Fitting a minibinder to a Bacteroides mobilization protein

An arginine stands on one of the target's helices, offering a long stem to pack against and a positive tip for hydrogen bonds and salt bridges. It belongs to a mobilization protein from Bacteroides, possibly shown here as a single domain, and an 88-residue minibinder meets the site with its second and third helices. Every structure and binding outcome below is computed, not measured.

Target sequence: MRNYSSGYTVQIDSTDKQEHRIRLITQLENCTNHIRSLQERLRSDITKLKPIELERLLDDYRAEQIRYDNLSRELDGHNTAAKTAAAKERWRKQNRDRRKKLHY

Starting binder: MSEREDRRKLREILEKIGELEYIVANKKKSKGISDDDLMRITIRAFRKANEILKSDDSKIKDEAKDLANRLLDLLAEILEIKRRRRRR

Folding the sequences together gives this model.
């Protein structure tokens, strides 16, 4: 009979970490939507913008890119060790498994 | 025919982006091109990419959108350089 339980007892006491992760993902989604909105406005309005309006939009765009990078880095800090190990295992498995064949 | 012309224009814009990225990366060596001229050149390329977004081909539209976004990144960077020089 196999033991079913044991060495994988996950520490659920990291609920605060999971809540923080979810907040970061939500903030990244909002940040991405804002970046997309700024890109769309710049594409739509660039011929109509006064120089100061263009500079304000470019400033906002740059600030959101920096915010995205900061949030993304913070999220990666939460995931880095587990993600690296899992990525290594998936890469090794893919290299042992079948290659995709070209059809036609 | 218009797809071939659009792809030609995309290639020209991509080449211009490479030139602009090189100039921005080597700004201390750049001669004969003002920050205002760099802004104008970059805006012109951005408008050309935006015109290609009218294409019916989804791959062409996606590529044009990517190039337009890279040109926005360049615009923001050139503006930062321009402001740094004004403070001196």
């Amino acid at each position: 009979m196999r033991n079913y339980s044991s060495g994988y007892t996950v520490q659920i006491d990291s609920t605060d970490k999971q809540e923080h992760r979810i907040r970061l993902i939500t903030q990244l989604e909002n940040c991405t939507n804002h970046i997309r909105s700024l890109q769309e406005r710049l594409r739509s309005d660039i011929t109509k913008l006064k120089p100061i309006e263009l500079e304000r939009l470019l400033d906002d765009y740059r600030a959101e890119q920096i915010r995205y990078d900061n949030l993304s880095r913070e999220l990666d800090g939460h995931n880095t060790a587990a993600k690296t190990a899992a990525a290594k295992e998936r890469w090794r498995k893919q290299n042992r498994d079948r290659r995709k064949k070209l059809h036609y | 025919m218009s797809e071939r012309e659009d792809r030609r224009k995309l290639r020209e814009i991509l080449e211009k982006i490479g030139e602009l990225e090189y100039i921005v990366a080597n700004k201390k060596k750049s001669k004969g091109i003002s920050d205002d001229d760099l802004m104008r050149i970059t805006i012109r390329a951005f408008r050309k990419a935006n015109e290609i977004l009218k294409s019916d081909d989804s791959k062409i539209k996606d590529e044009a959108k990517d190039l337009a976004n890279r040109l926005l990144d360049l615009l923001a960077e050139i503006l930062e350089i321009k402001r740094r020089r004004r403070r001196r």

Mutations are always in the binder. Each mutant is compared with the reference, meaning the best design so far.

The first mutant has M to F at position 39, F to L at position 46 and K to P at position 65. M39 grazes target L58, F46 lies against target L42, R43 and I46, and K65 also leans on R43. If only improvements are worth keeping, does this qualify?

Prediction: It doesn't; binding falls sharply, with no reliable pose. Proline may disrupt helix 3, though the three effects cannot be separated.

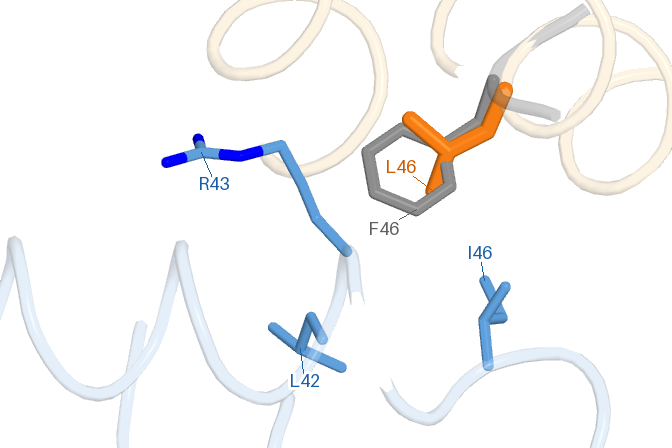
F to L at position 46, overlaid on the earlier pose, with the old side chain gray, the new one orange and target L42, R43 and I46 blue. The close-ups each come from a single predicted structure, whose polar contacts are dashed; some don't hold up in repeat predictions, and the text doesn't count them.

Imagine changing only L to A at position 72, where helix 3 rests on target Q39, L42 and Y61. How would affinity compare?

Prediction: Roughly unchanged. Alanine only brushes target L42, L58 and Y61, but binder A68 now meets target R43, perhaps compensating.

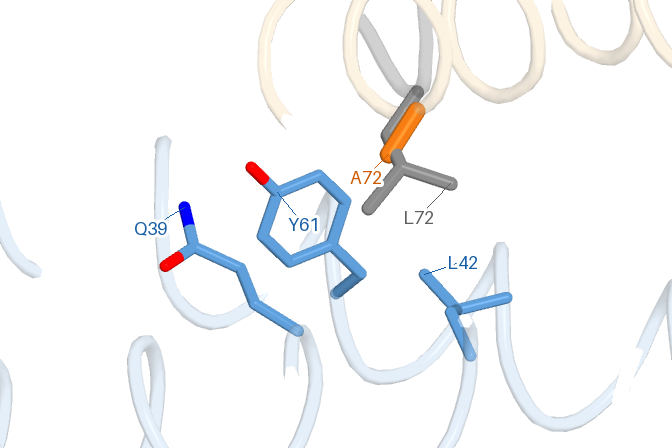
L to A at position 72, beside target Q39, L42 and Y61.

Binder R83, on helix 3, forms salt bridges with target E55 and D59. Does R to E at position 83 lose affinity?

Prediction: Yes, affinity is lost. Both bridges go, and the glutamate probably repels target D59. A new bridge from binder K82 to target E55 apparently cannot make up for it.

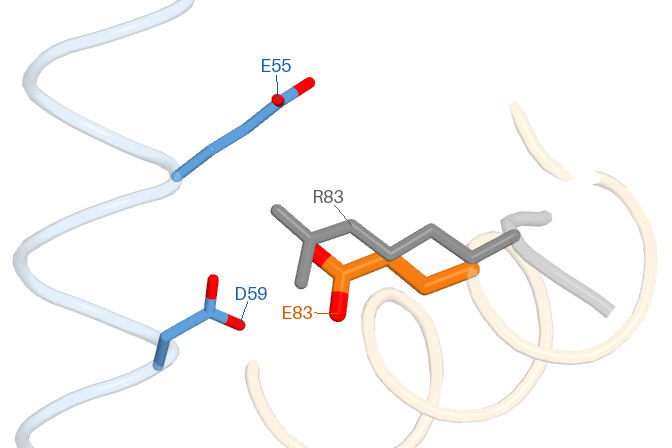
R to E at position 83, with target E55 and D59.

Next come L to R at position 53, K to W at position 65 and L to F at position 75. L53 skims target R43, K65 lies against it, and L75 contacts target L58. Does this set earn a place?

Prediction: It doesn't; binding drops steeply, and no dependable pose emerges. Positive charge near target R43 or added bulk on helix 3 could be responsible.

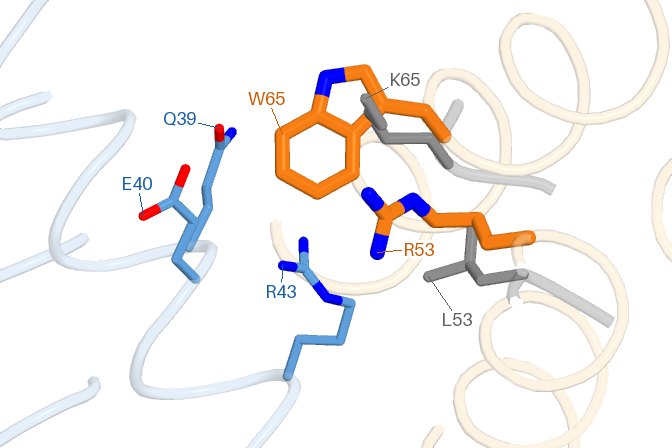
K to W at position 65 and L to R at position 53, with target Q39, E40 and R43.

Picture N to M at position 69, L to I at position 72 and D to N at position 73. N69 touches target Q39 and hydrogen bonds to R43, L72 meets target Q39, L42 and Y61, and D73 hydrogen bonds to target Y61 and Q65. Where would affinity land?

Prediction: Below the reference. The hydrogen bonds to target R43 and Q65 vanish, I72 misses target Q39, and helix 2 loses packing. These losses plausibly outweigh a new contact between binder L75 and target I46.

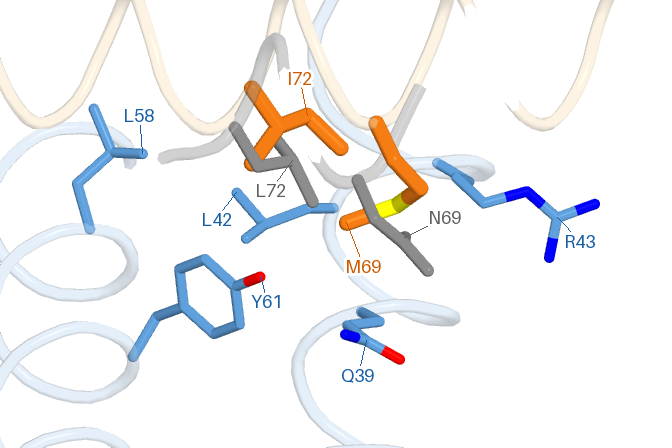
L to I at position 72 and N to M at position 69, with target Q39, L42, R43 and Y61.

Binder K82, on helix 3, only just reaches target E55. Does K to Y at position 82 cost affinity?

Prediction: Yes, a great deal. Tyrosine finds no lasting contact. Losing a positive charge near the target's acidic residues may matter, but the contacts don't explain so large a drop.

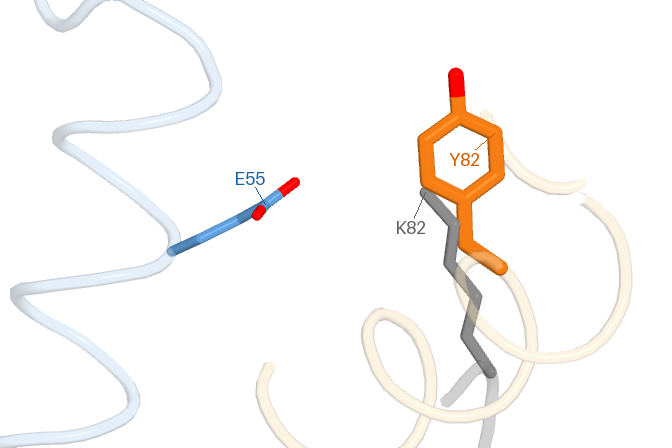
K to Y at position 82, near target E55.

Binder E80, also on helix 3, makes a salt bridge with target R62. Does E to Q at position 80 qualify as an improvement?

Prediction: It qualifies; binding goes up, and this becomes the reference. Q80 lies against target R62, the pose shifts, and binder E77 takes over the bridge. The gain may come from that rearrangement.

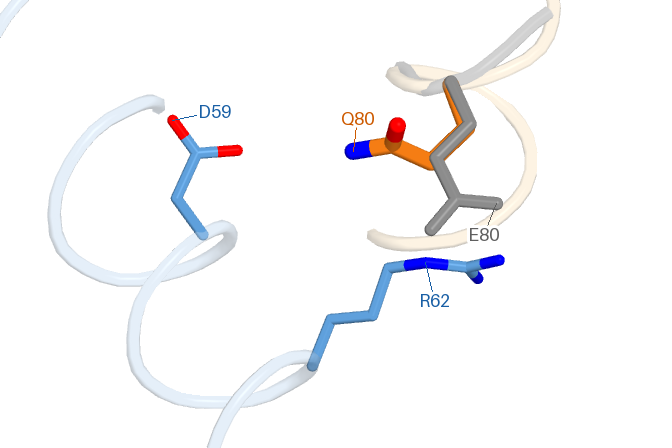
E to Q at position 80, with target D59 and R62.

Suppose the only difference is L to R at position 72, replacing the leucine against target Q39, L42 and Y61. How does affinity compare?

Prediction: Far lower, without a trustworthy pose. A long, charged side chain is probably hard to bury against a leucine and an aromatic ring.

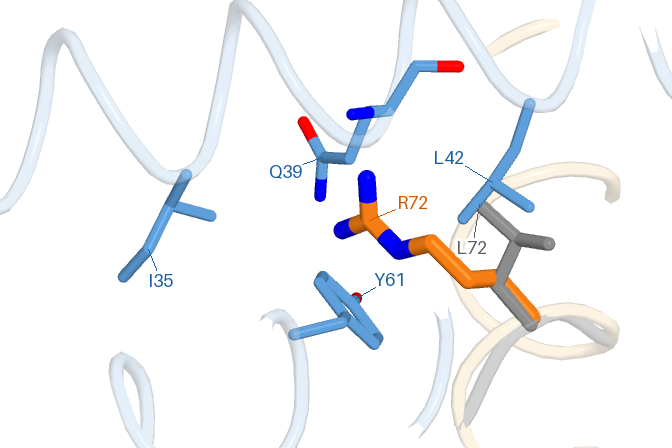
L to R at position 72, overlaid on the earlier pose, with target I35, Q39, L42 and Y61.

Take K to E at position 65 with A to V at position 76. K65 now just grazes target R43, as A76 does target L58, Y61 and R62. Does the pair lose affinity?

Prediction: No, it gains, and both mutations join the reference. V76 packs against all three neighbors, while E65 still hardly reaches target R43 and binder E77 loses its bridge. Valine filling a gap seems likely to help, although the charge reversal may too.

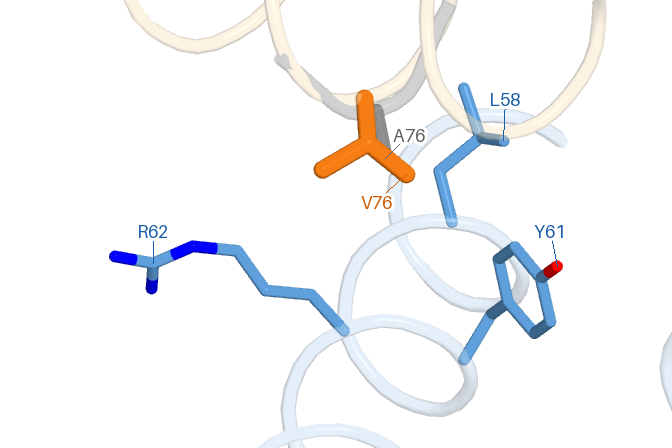
A to V at position 76, with target L58, Y61 and R62.

Now consider L to A at position 53 and L to T at position 75. L53 brushes target R43, and L75 sits on target L58. Is this mutant worth keeping?

Prediction: It isn't; binding goes down. A53 has no stable contact, while T75 still meets target L58. The shorter reach at 53 or a polar group beside that leucine could be the cost.

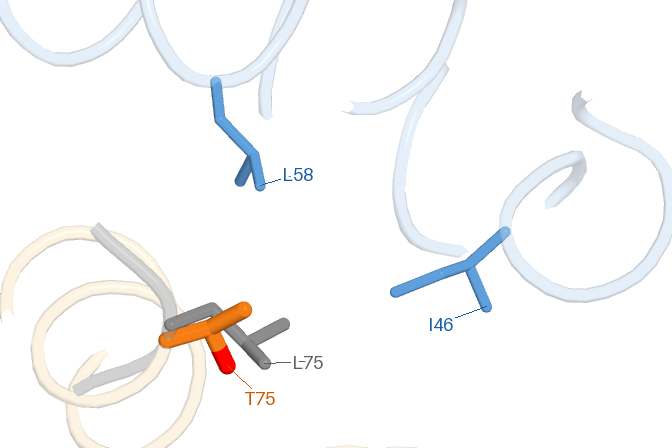
L to T at position 75, with target I46 and L58.

Imagine K to E at position 28, in a loop, and R to Q at position 44, on helix 2. Neither original residue holds a target contact. What happens to affinity?

Prediction: It stays comparable. The replacements don't engage the target either, which probably explains it.

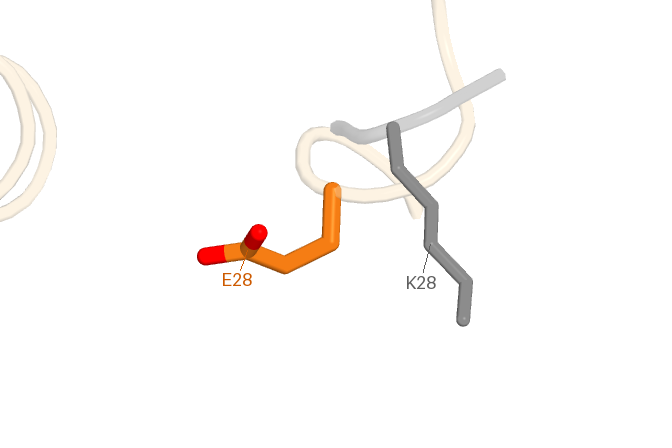
K to E at position 28, with no target residue close enough to draw.

On helix 2, take F to V at position 46, N to H at position 50 and L to E at position 53. F46 covers target L42, R43 and I46, while N50 rests on that arginine and L53 skims it. Is affinity lost?

Prediction: No, it rises, and all three mutations carry forward. V46 keeps only target I46, H50 meets target R43 and S44, and E53 forms a salt bridge with R43. Binder E65 and A68 also close around the arginine, and binder I43 reaches target L54, though L72 leaves target Y61. Enclosing the arginine plausibly helps, but no single mutation can claim the gain.

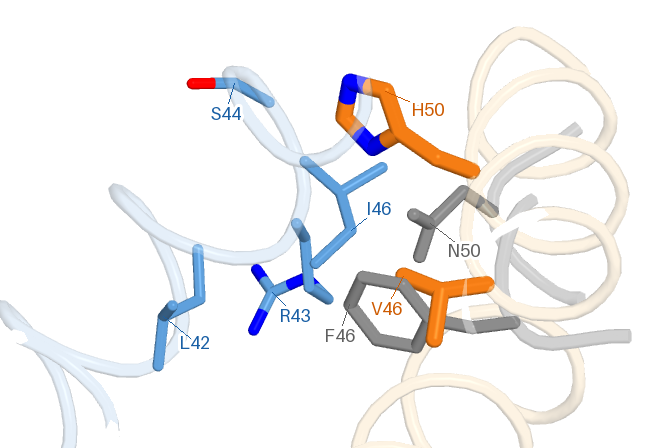
F to V at position 46 and N to H at position 50, with target L42, R43, S44 and I46.

Binder A68 sits against target R43, and D73 hydrogen bonds to target Y61 and Q65. Does A to D at position 68 with D to M at position 73 make the cut?

Prediction: It doesn't; binding is much weaker. D68 bridges to target R43, but binder E65 loses its own bridge there, and M73 touches its neighbors without hydrogen bonding. The mutant seems to swap one bridge for another while giving up useful polar bonds.

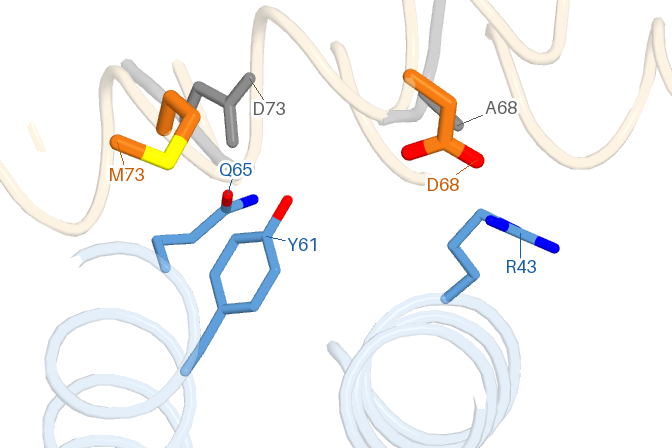
D to M at position 73 and A to D at position 68, with target R43, Y61 and Q65.

Picture E to M at position 65 and L to A at position 75. E65 packs and pairs charges with target R43, and L75 contacts target L58. How would affinity compare?

Prediction: About level. Both replacements keep their partners, though the salt bridge goes, and binder I43 picks up target T47. Neither that bridge nor the full leucine appears essential.

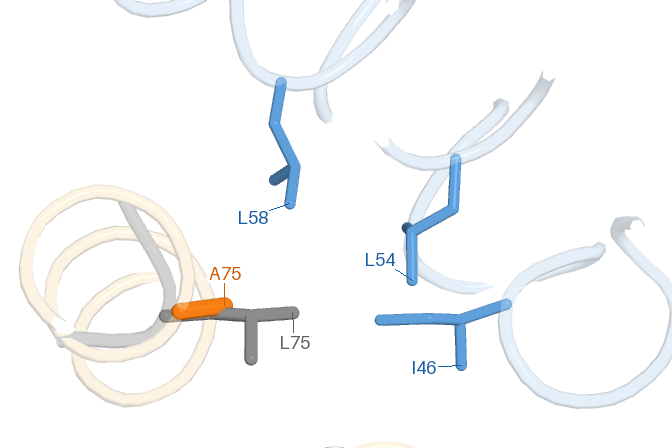
L to A at position 75, with target I46, L54 and L58.

Another mutant has E to Y at position 53, L to F at position 72 and L to Y at position 79. E53 bridges to target R43, L72 meets target Q39 and L42, and L79 meets target E55 and L58. Does it lose affinity?

Prediction: Yes, heavily. All three rings find contacts, with F72 adding target R43 and Y61, but the bridge disappears and binder I43, H50 and A68 each lose a contact. The bulk may unseat neighboring side chains.

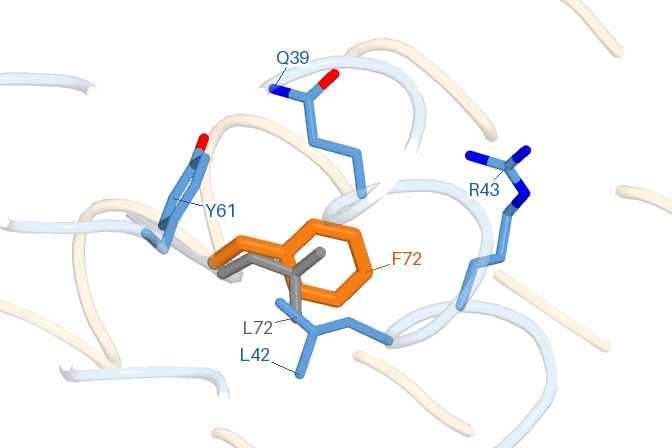
L to F at position 72, with the old binder overlaid on the new pose, near target Q39, L42, R43 and Y61.

Binder S30 lies in a loop with no lasting target contact, while R47 on helix 2 leans on target T47. Does S to Y at position 30 with R to A at position 47 qualify as an improvement?

Prediction: It doesn't; binding is flat. Y30 stays unengaged and A47 grazes target I46 and T47, suggesting the long arginine adds little.

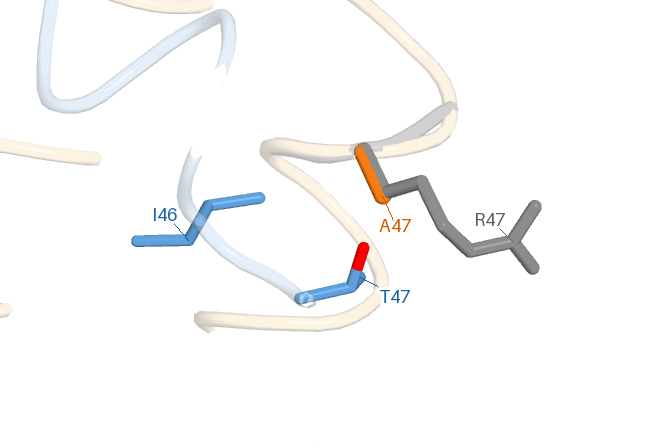
R to A at position 47, with target I46 and T47.

Imagine L to G at position 72 and L to F at position 75. The first leucine touches target Q39 and L42, the second target L58. Where does affinity end up?

Prediction: Far below the reference, with no convincing pose. Glycine may loosen helix 3, and phenylalanine may not fit.

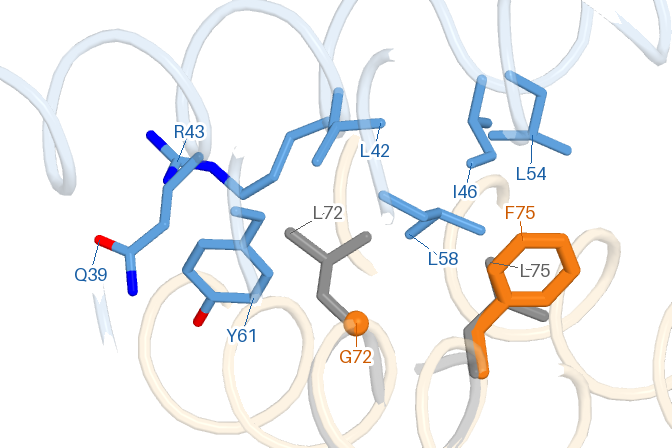
L to G at position 72 and L to F at position 75, overlaid on the earlier pose, near target Q39, L42, I46 and L58.

Starting from those same leucines and contacts, does L to A at position 72 with L to F at position 75 lose affinity?

Prediction: Yes, by a wide margin, again without a reliable pose. Alanine alone is tolerated at 72 in the starting design, so suspicion falls on F75, although the surroundings have since changed.

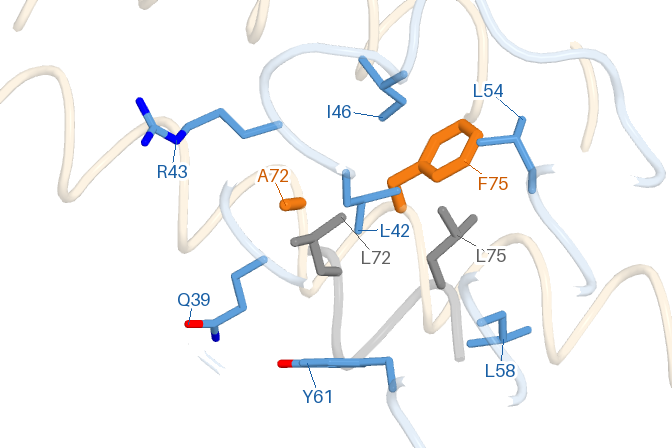
L to A at position 72 and L to F at position 75, near target Q39, L42, I46 and L58.

Consider K to R at position 31, R to Q at position 44 and E to I at position 65. Neither K31, in a loop, nor R44 holds a target contact, while E65 bridges to target R43. Does this set earn a place?

Prediction: It doesn't; binding is about unchanged. R31 remains unengaged, Q44 brushes target T47, and I65 lies against target R43. Packing seems to suffice at 65.

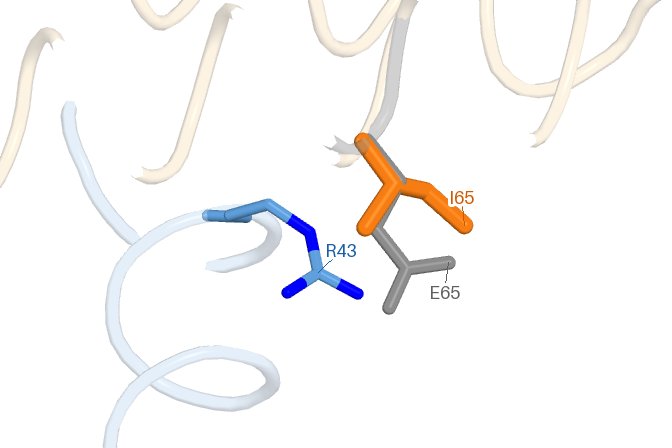
E to I at position 65, with the old binder overlaid on the new pose, beside target R43.

The best design overall carries V46, H50, E53, E65, V76 and Q80. It is predicted to bind far better than the start, with a confidently modelled interface.

Final binder: MSEREDRRKLREILEKIGELEYIVANKKKSKGISDDDLMRITIRAVRKAHEIEKSDDSKIKDEAEDLANRLLDLLVEILQIKRRRRRR

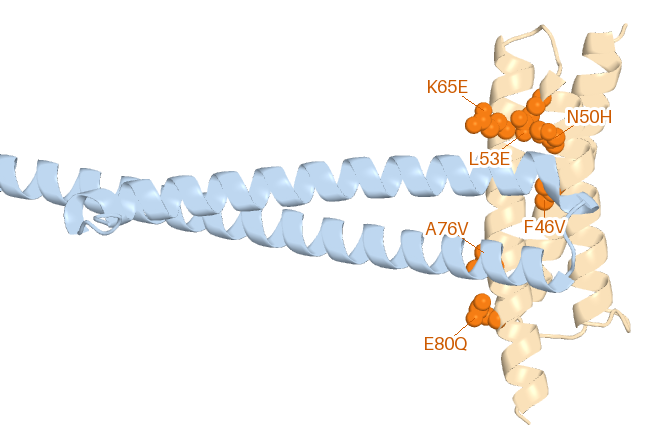
The final complex, with the target pale blue, the binder pale orange and side chains that differ from the start as orange spheres.

The predictions favor a binder that surrounds target R43, with a glutamate at 53, a hydrogen bond from N69 and packing from H50, A68 and position 65, where E, M and I all appear to serve. Across target L42, I46, L54, L58 and Y61, they favor modest nonpolar side chains: binder I43, V46, L72, L75, V76 and L79. For the polar contacts, they favor D73 bonding to target Y61 and Q65, neutral Q80 against target R62, and positive K82 and R83 near target E55 and D59.

The clearest things to avoid, on these predictions, are arginine at 72, tyrosine at 82 and glutamate at 83. Aromatic rings at 72, 75 or 79, proline or glycine in helix 3, and replacements for D73 also fare poorly, though only ever in combination with other mutations.